# Fitting a minibinder to an exposed strand of a DUF306 protein

An exposed protein strand poses a two-part chemical problem. Its backbone offers hydrogen bonds only to a well-aligned partner, while the side chains around it mix greasy surface with polar and charged groups. Here a 66-residue minibinder faces such a site on a DUF306 domain-containing protein from Betaproteobacteria.

Target sequence: MNMPSLRTRGFLHPLIWLLPAVLSMLTACAGATSAPGGAVALVGTEWQLQSINGQPVMDRSRASLQFPESGRVAGNGSCNTFVGAVAIDNESIIFRQMASTKMACMGGASEQESRYMEALRQAQRYQVIDGQLLIHVQGMEQPLRFKKK

Starting binder: QDDDDEFERIAEEMFRILRRQMRRNGGRATILFDGQEFEFWNNDDDDEDELREVFFRQFRDHRRQQ

Here is the predicted structure of the unmutated complex.
């Protein structure tokens, strides 16, 4: 008479298993590293331009790129000083609000400066490899290449 | 970050650079900002506050037109 064991694995089993899966997904979202890899790697660094689209810079070139703090960029275009904003997200790099002086440079430095500054305005992605910064530019077959200072 | 704060910091830094260039270049300098050229003159009679006001007005006006 006292045999009706009521209990069976009814509907409760499927719901219990779903709860752990939900928590696992939340943990995966919390696994987001505190910084996009590129942004932290660049802040506080200074770089000397070595080439533009495979063409070496002029001898004794002052062309440079600096990341003095998050979201900011500064440097020398070849003889003029520039400042601006930079947005870095994963491998993406976008320069905005670029301002520079515009004095006449001697020799071929003005042409090099124009090529460099135009390339920065069209930058899309970057990599850091073996102490070199490579900035890939829309419409350029080879990147801007920098050596760490 | 607040875009207005970022713009003001960039403009402030560029104004300091502008003044340095004008001292070396006879009271004249040209700035390139977002692909547009801006020319500035500072005569012996102009004070720094007036130059600063013109500079920031031009930069802010340019930004609004974007």
């Amino acid at each position: 008479m006292n045999m009706p064991s009521l209990r069976t694995r009814g509907f409760l089993h499927p719901l219990i298993w779903l709860l752990p899966a939900v928590l696992s997904m939340l943990t995966a979202c919390a696994g987001a590293t505190s910084a996009p890899g590129g942004a932290v790697a660049l802040v506080g660094t200074e770089w000397q331009l070595q080439s533009i689209n495979g063409q070496p810079v002029m001898d004794r070139s002052r062309a440079s790129l600096q990341f003095p703090e998050s979201g900011r960029v500064a440097g020398n275009g070849s003889c003029n000083t520039f400042v601006g904003a930079v947005a870095i997200d994963n491998e993406s790099i976008i320069f905005r609000q670029m301002a520079s002086t515009k004095m006449a440079c001697m020799g071929g430095a003005s042409e090099q400066e124009s090529r460099y500054m135009e390339a920065l305005r069209q930058a899309q992605r970057y990599q850091v490899i073996d102490g070199q910064l490579l900035i890939h530019v829309q419409g350029m077959e080879q990147p801007l290449r920098f050596k760490k200072k | 970050q607040d875009d207005d704060d970022e713009f003001e910091r960039i403009a402030e830094e560029m104004f300091r650079i502008l003044r340095r260039q004008m001292r070396r270049n006879g009271g004249r300098a040209t700035i390139l900002f977002d692909g547009q050229e801006f020319e500035f003159w500072n005569n012996d009679d102009d004070d720094e506050d007036e130059l600063r006001e013109v500079f920031f007005r031009q930069f802010r006006d340019h930004r609004r037109q974007q």

All structures and binding effects here come from computation, not measurement.

Swaps are always in the binder, and residues numbered 69 or higher are the target's. The binder's first helix lies across target T81, V83, G84 and A85, with R72 alongside. Its first strand and the following loop make backbone hydrogen bonds to target M98, S100 and K102. Each variant is built on the current lead, initially the starting binder, and compared with it.

## Variant 1

The swaps are E to Q at position 13, I to Y at 17, L to V at 32 and F to L at 33. In the helix, E13 forms a salt bridge with target R72 and I17 rests on T81. In the strand, L32 bonds to the S100 backbone and F33 covers Q97 and A99.

Per the model, these swaps probably lower affinity. The binder sits differently, and none of the new residues holds a lasting contact. The bulky tyrosine may fit poorly against T81, though its effect is not isolated.

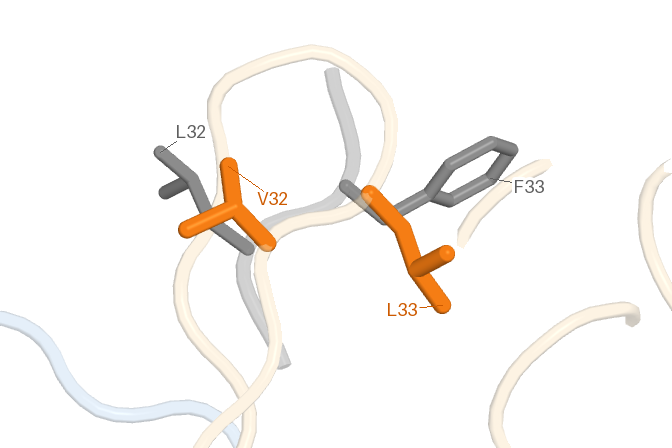
F to L at 33 and L to V at 32, old binder overlaid on the new pose, with old side chains gray, new ones orange and no target residue (otherwise blue) near enough to draw. Throughout, dashed lines are the polar contacts of just the one model drawn; the discussion ignores those that don't recur across predictions.

## Variant 2

This variant swaps M to Y at position 14 and I to N at 31. Helix residue M14 touches target V83, A99 and S100, while strand residue I31 leans on T101.

Predicted binding deteriorates sharply, and the model finds no reliable placement. A rigid ring replacing flexible methionine could crowd the interface, and asparagine gives up hydrophobic surface.

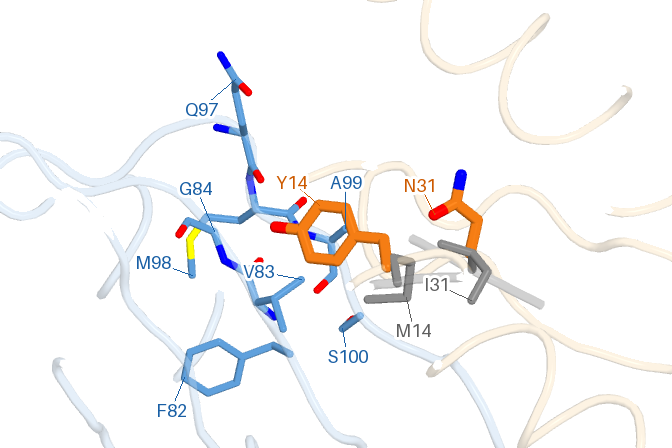
M to Y at 14 and I to N at 31, overlaid on the earlier pose near target V83, Q97, A99 and S100.

## Variant 3

Next come E to Q at position 6, M to L at 14 and I to H at 31. E6 lies against target A85, M14 against V83, A99 and S100, and I31 against T101.

Here's the deal with this variant: it is predicted to bind far worse. Again no trustworthy pose emerges. Leucine keeps position 14 hydrophobic, so its branched shape or the polar histidine at 31 may be responsible.

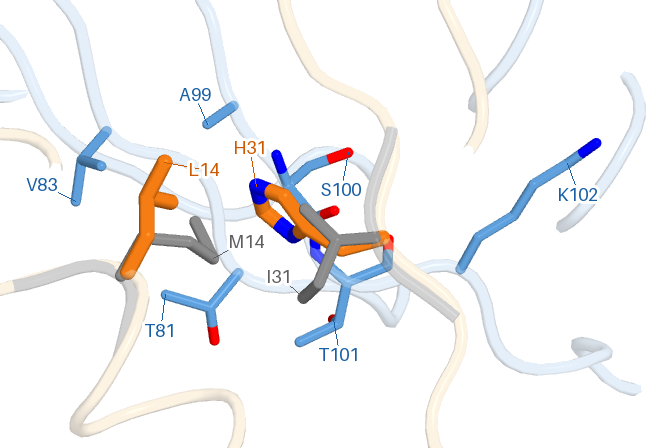
M to L at 14 and I to H at 31, overlaid on the earlier pose near target V83, A99, S100 and T101.

## Variant 4

The swaps are R to K at position 9, F to S at 33, D to L at 34 and F to L at 59. R9 pairs with target E69, F33 covers Q97 and A99, and loop residue D34 bonds to the M98 backbone. F59, in the second helix, has no regular partner.

Our model estimates that binding hardly changes, and the current lead stays. Yet the pose differs, with all four positions out of steady contact. The contacts do not explain this tie.

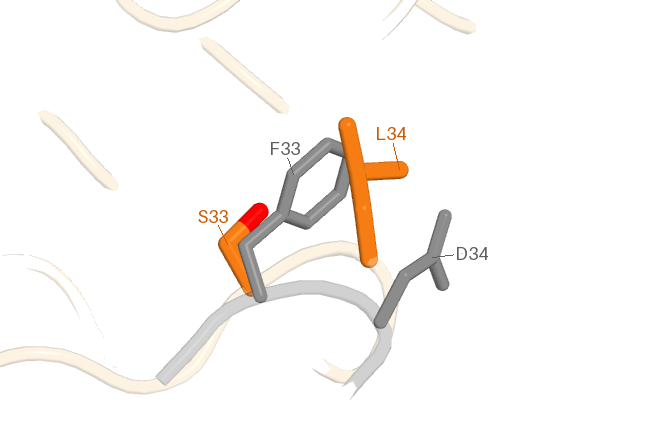
F to S at 33 and D to L at 34, old binder overlaid on the new pose, with no target residue in range.

## Variant 5

Two earlier swaps return: E to Q at position 13 and F to L at 33. E13 meets target R72 and V83, and F33 meets Q97 and A99.

Per the model, the pair probably leaves affinity about the same, and it is not kept. Q13 hydrogen-bonds to R72 and still touches V83, while L33 retains A99, so both seem adequate substitutes. This points to the swaps at 17 or 32 as the trouble in variant 1.

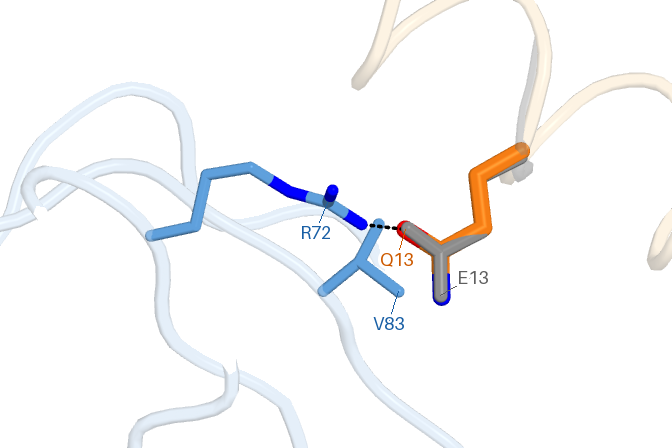
E to Q at 13, with target R72 and V83.

## Variant 6

Here the swaps are F to I at position 7, R to L at 9, E to R at 13 and L to I at 32. F7 grazes target Q97, R9 and E13 pair with E69 and R72 respectively, and L32 bonds to the S100 backbone.

Modelled binding deteriorates greatly, leaving no dependable pose. Arginine at 13 would put a positive charge beside target R72, a plausible cause among several.

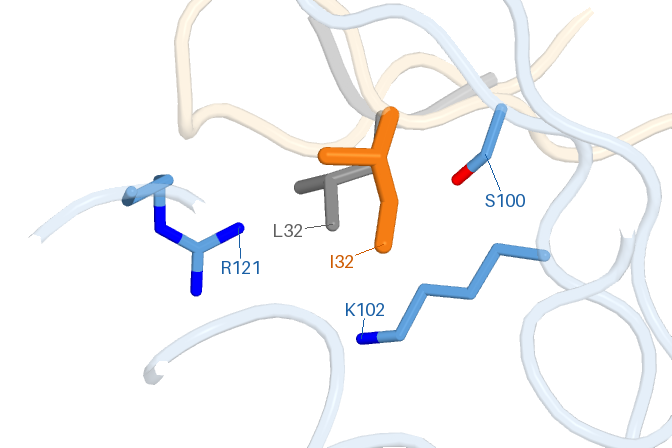
L to I at 32, overlaid on the earlier pose near target S100, K102 and R121.

## Variant 7

This variant combines I to Y at position 10, M to Y at 14, T to D at 30 and I to E at 31. I10 sits on target G84, A85 and Q97, and M14 on V83, A99 and S100. T30 bonds to the K102 backbone, and I31 touches T101.

The prediction is much weaker binding, with no convincing placement. Two large rings may prop the helix away from the target, and a charge at 31 could be costly to bury.

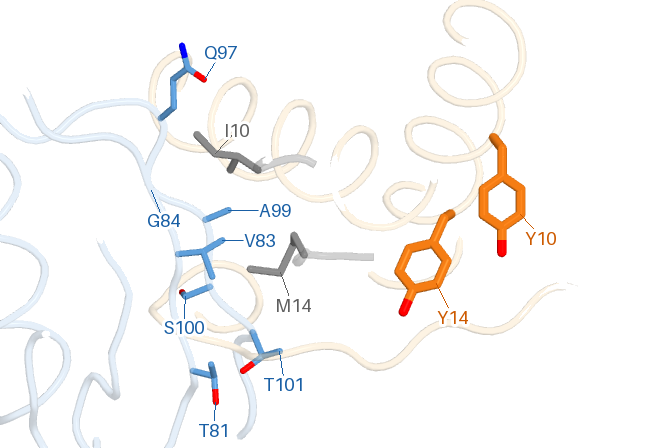
I to Y at 10 and M to Y at 14, overlaid on the earlier pose near target V83, G84, Q97 and A99.

## Variant 8

The swaps are I to T at position 31, which touches target T101, and D to N at 34, which bonds to the M98 backbone.

Our model estimates that they diminish binding. The binder adopts another pose, where neither residue stays in contact. Asparagine can make the same backbone bond, and variant 4 tolerates leucine there, so the smaller, more polar residue at 31 is the likelier cause.

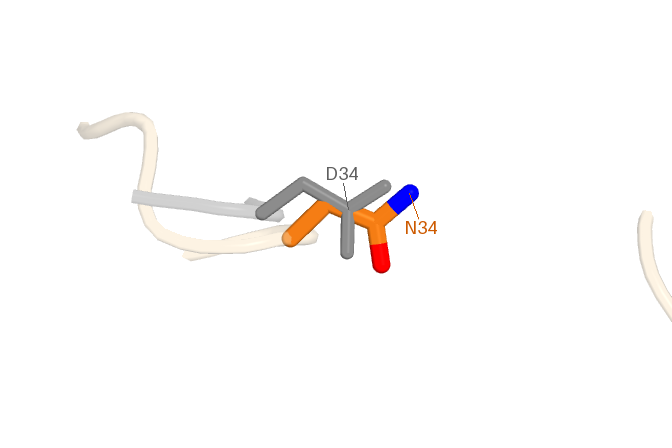
D to N at 34, old binder overlaid on the new pose, with no target residue close enough to show.

## Variant 9

Now come I to S at position 10 and F to L at 33. I10 covers target G84, A85 and Q97, and F33 covers Q97 and A99.

Per the model, affinity probably changes little, so the current lead stands. In a shifted pose, S10 hydrogen-bonds to the G84 backbone and L33 keeps both partners. Glycine leaves its backbone accessible, and the new bond may offset the lost packing.

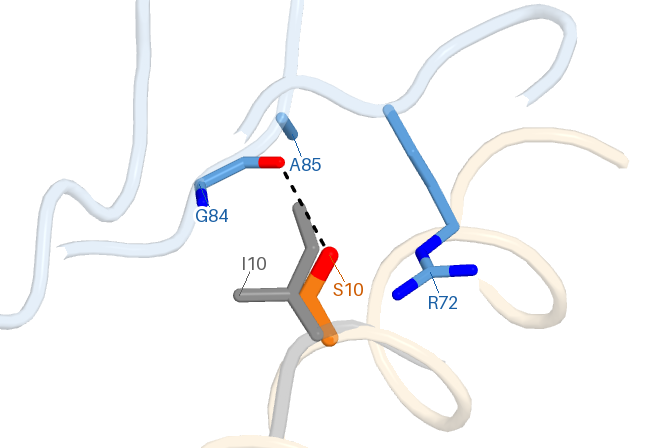
I to S at 10, old binder overlaid on the new pose, with target R72, G84 and A85.

## Variant 10

The swaps are E to D at position 6, I to W at 10, E to F at 13 and F to N at 59. E6 and I10 share target A85, I10 also meets G84 and Q97, and E13 pairs with R72. F59 has no lasting contact.

Predicted binding falls steeply, and the placement becomes uncertain. Tryptophan may be too large at 10, like tyrosine before it, and phenylalanine cannot replace the salt bridge.

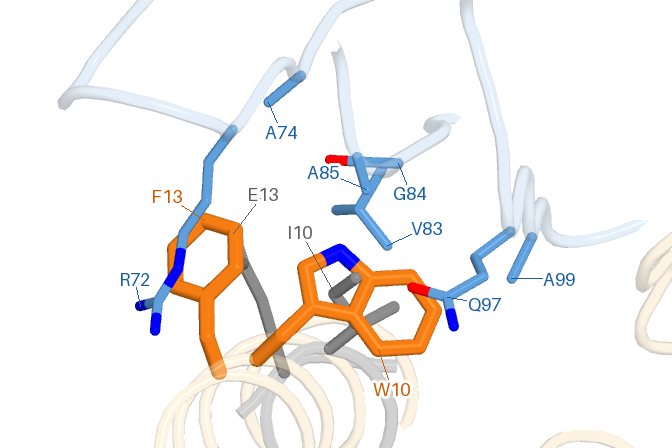
I to W at 10 and E to F at 13, with target R72, V83, G84, A85 and Q97.

## Variant 11

This variant swaps R to E at position 9 and Q to M at 21, both in the first helix. R9 pairs with target E69 but lies near the positive R72, and Q21 touches T101.

It is expected to bind about the same and is not carried forward. E9 now pairs with R72 but lies near the negative E69, apparently an even trade. M21 keeps the T101 contact.

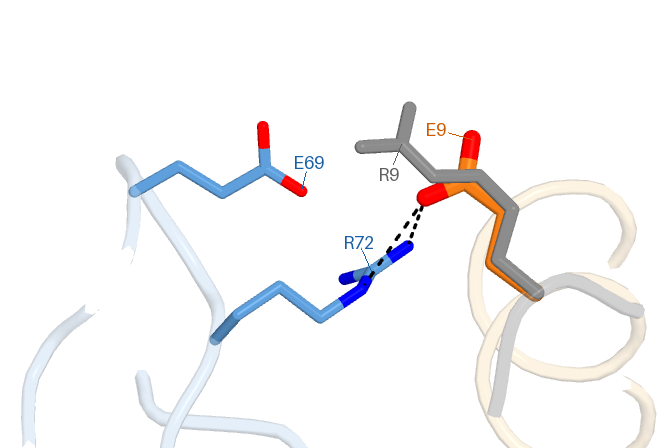
R to E at 9, with target E69 and R72.

## Variant 12

The swaps are I to V at position 10 and L to E at 32. I10 rests on target G84, A85 and Q97, while L32 contributes a backbone bond to S100.

Our model estimates that they boost binding, and this variant becomes the current lead. V10 still covers G84 and A85. E32 keeps the backbone bond and adds packing and a salt bridge with K102. That added pairing plausibly helps, although valine may contribute too.

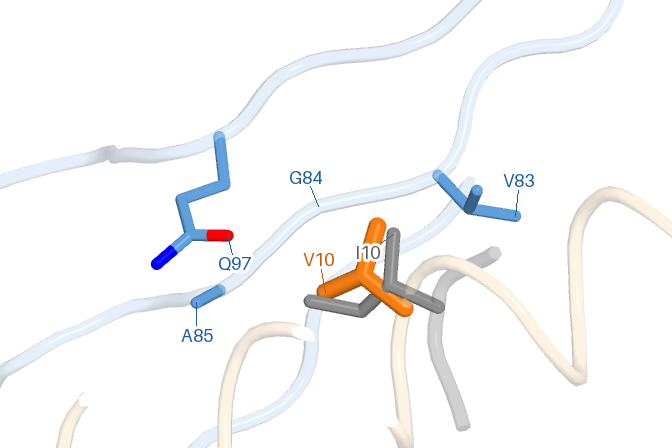
I to V at 10, with target V83, G84, A85 and Q97.

## Variant 13

Next are E to R at position 6, E to K at 32 and D to V at 34. In the current lead, E6 pairs with target R96 and contacts A85 and Q97. E32 pairs with K102, and D34 only brushes Q97 and M98.

Per the model, affinity probably stays about level, and the swaps are dropped. The pose changes, and all three positions disengage. The contacts leave this tie unexplained, a caution against calling either salt bridge essential.

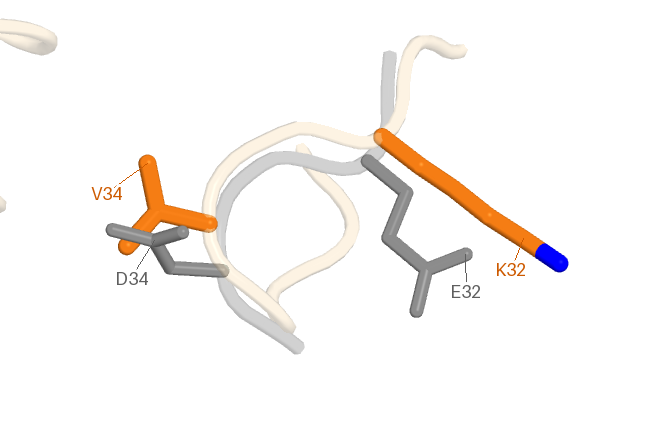
E to K at 32 and D to V at 34, old binder overlaid on the new pose, with no target residue in range.

## Variant 14

The swaps are R to A at position 9, E to D at 13, R to L at 19 and F to Y at 33. R9 now lies against target R72, which E13 pairs with. R19 has no regular partner, and F33 covers Q97, M98 and A99.

Predicted binding improves greatly, and all four swaps enter the current lead. The pose shifts, A9 hydrogen-bonds to R72 through its backbone, and D13 keeps the salt bridge. Y33 still covers Q97 and A99 and adds a hydrogen bond to Q97. Less positive charge beside R72 and tyrosine's added hydroxyl may both help, but neither is tested alone.

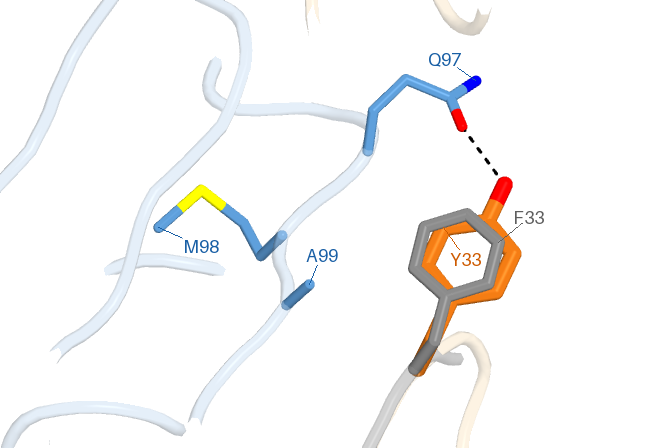
F to Y at 33, with target Q97, M98 and A99.

## Variant 15

This variant swaps I to Y at position 17 and D to V at 34. I17 nestles among target T81, V83 and T101, while D34 skims M98.

The model has it binding far worse. The binder reorients, and neither new residue keeps a partner. Valine at 34 is tolerated in variant 13, whereas tyrosine at 17 also accompanies the loss in variant 1, suggesting that the ring does not fit.

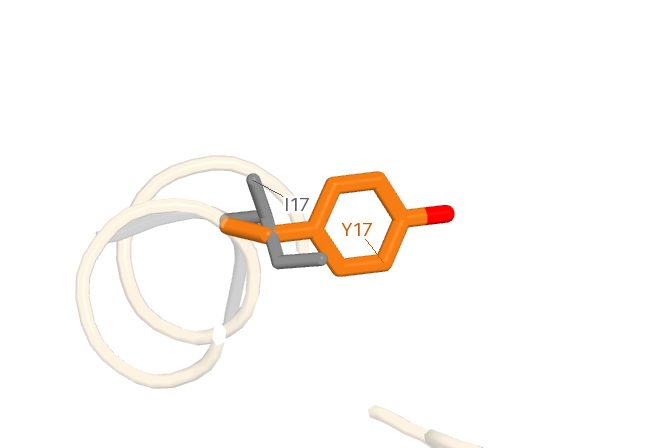
I to Y at 17, old binder overlaid on the new pose, with no target residue near enough to draw.

## Variant 16

The swaps are A to L at position 11, I to L at 31 and E to P at 39. I31 touches target T101. Neither A11 in the first helix nor E39 in the second strand steadily contacts the target.

Our model estimates that they boost binding, making this the current lead. L31 keeps T101, while L11 and P39 stay off the interface. The pose shifts, losing E6's packing against R96 and a hydrogen bond from binder R63 to Q97. These contacts do not explain the gain, which might arise within the binder's own fold.

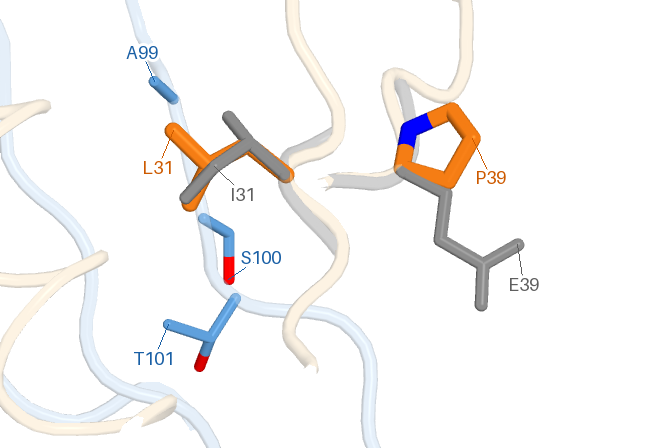
I to L at 31 and E to P at 39, with target A99, S100 and T101.

## What this target wants from a binder

Variant 16, which also carries the swaps of variants 12 and 14, is the best design overall. It is predicted to bind far better than the start, with a confidently modelled interface.

Final binder: QDDDDEFEAVLEDMFRILLRQMRRNGGRATLEYDGQEFPFWNNDDDDEDELREVFFRQFRDHRRQQ

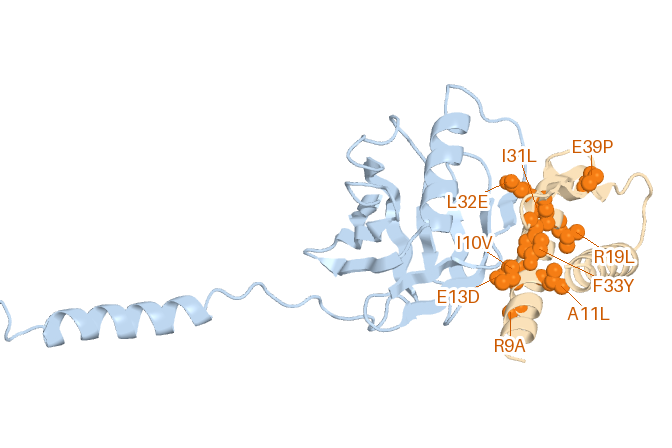
The final complex, with the target pale blue, the binder pale orange and side chains that differ from the start as orange spheres.

The predictions favor a binder strand whose backbone pairs with target K102 and S100 through positions 30 and 32. Between them, position 31 suits leucine or isoleucine against T101. Every variant with a polar residue there fares worse, though always alongside other swaps. Tyrosine at 33 offers both packing and a hydrogen bond at Q97.

On the helix, the predictions favor a compact residue at 10 over target G84 and A85, methionine at 14 against A99, and isoleucine at 17 against T81, F82, V83 and T101. Aromatic rings at these three positions appear only in losing variants and are best avoided.

Around that core, the favored design places acidic residues at 6, 13 and 32, facing target R96, R72 and K102, although E32 ends up packing without its salt bridge. No single charge pair appears indispensable. Near R72, the predictions favor a small neutral residue at 9 and an acid or glutamine at 13, and they argue against arginine or phenylalanine at 13.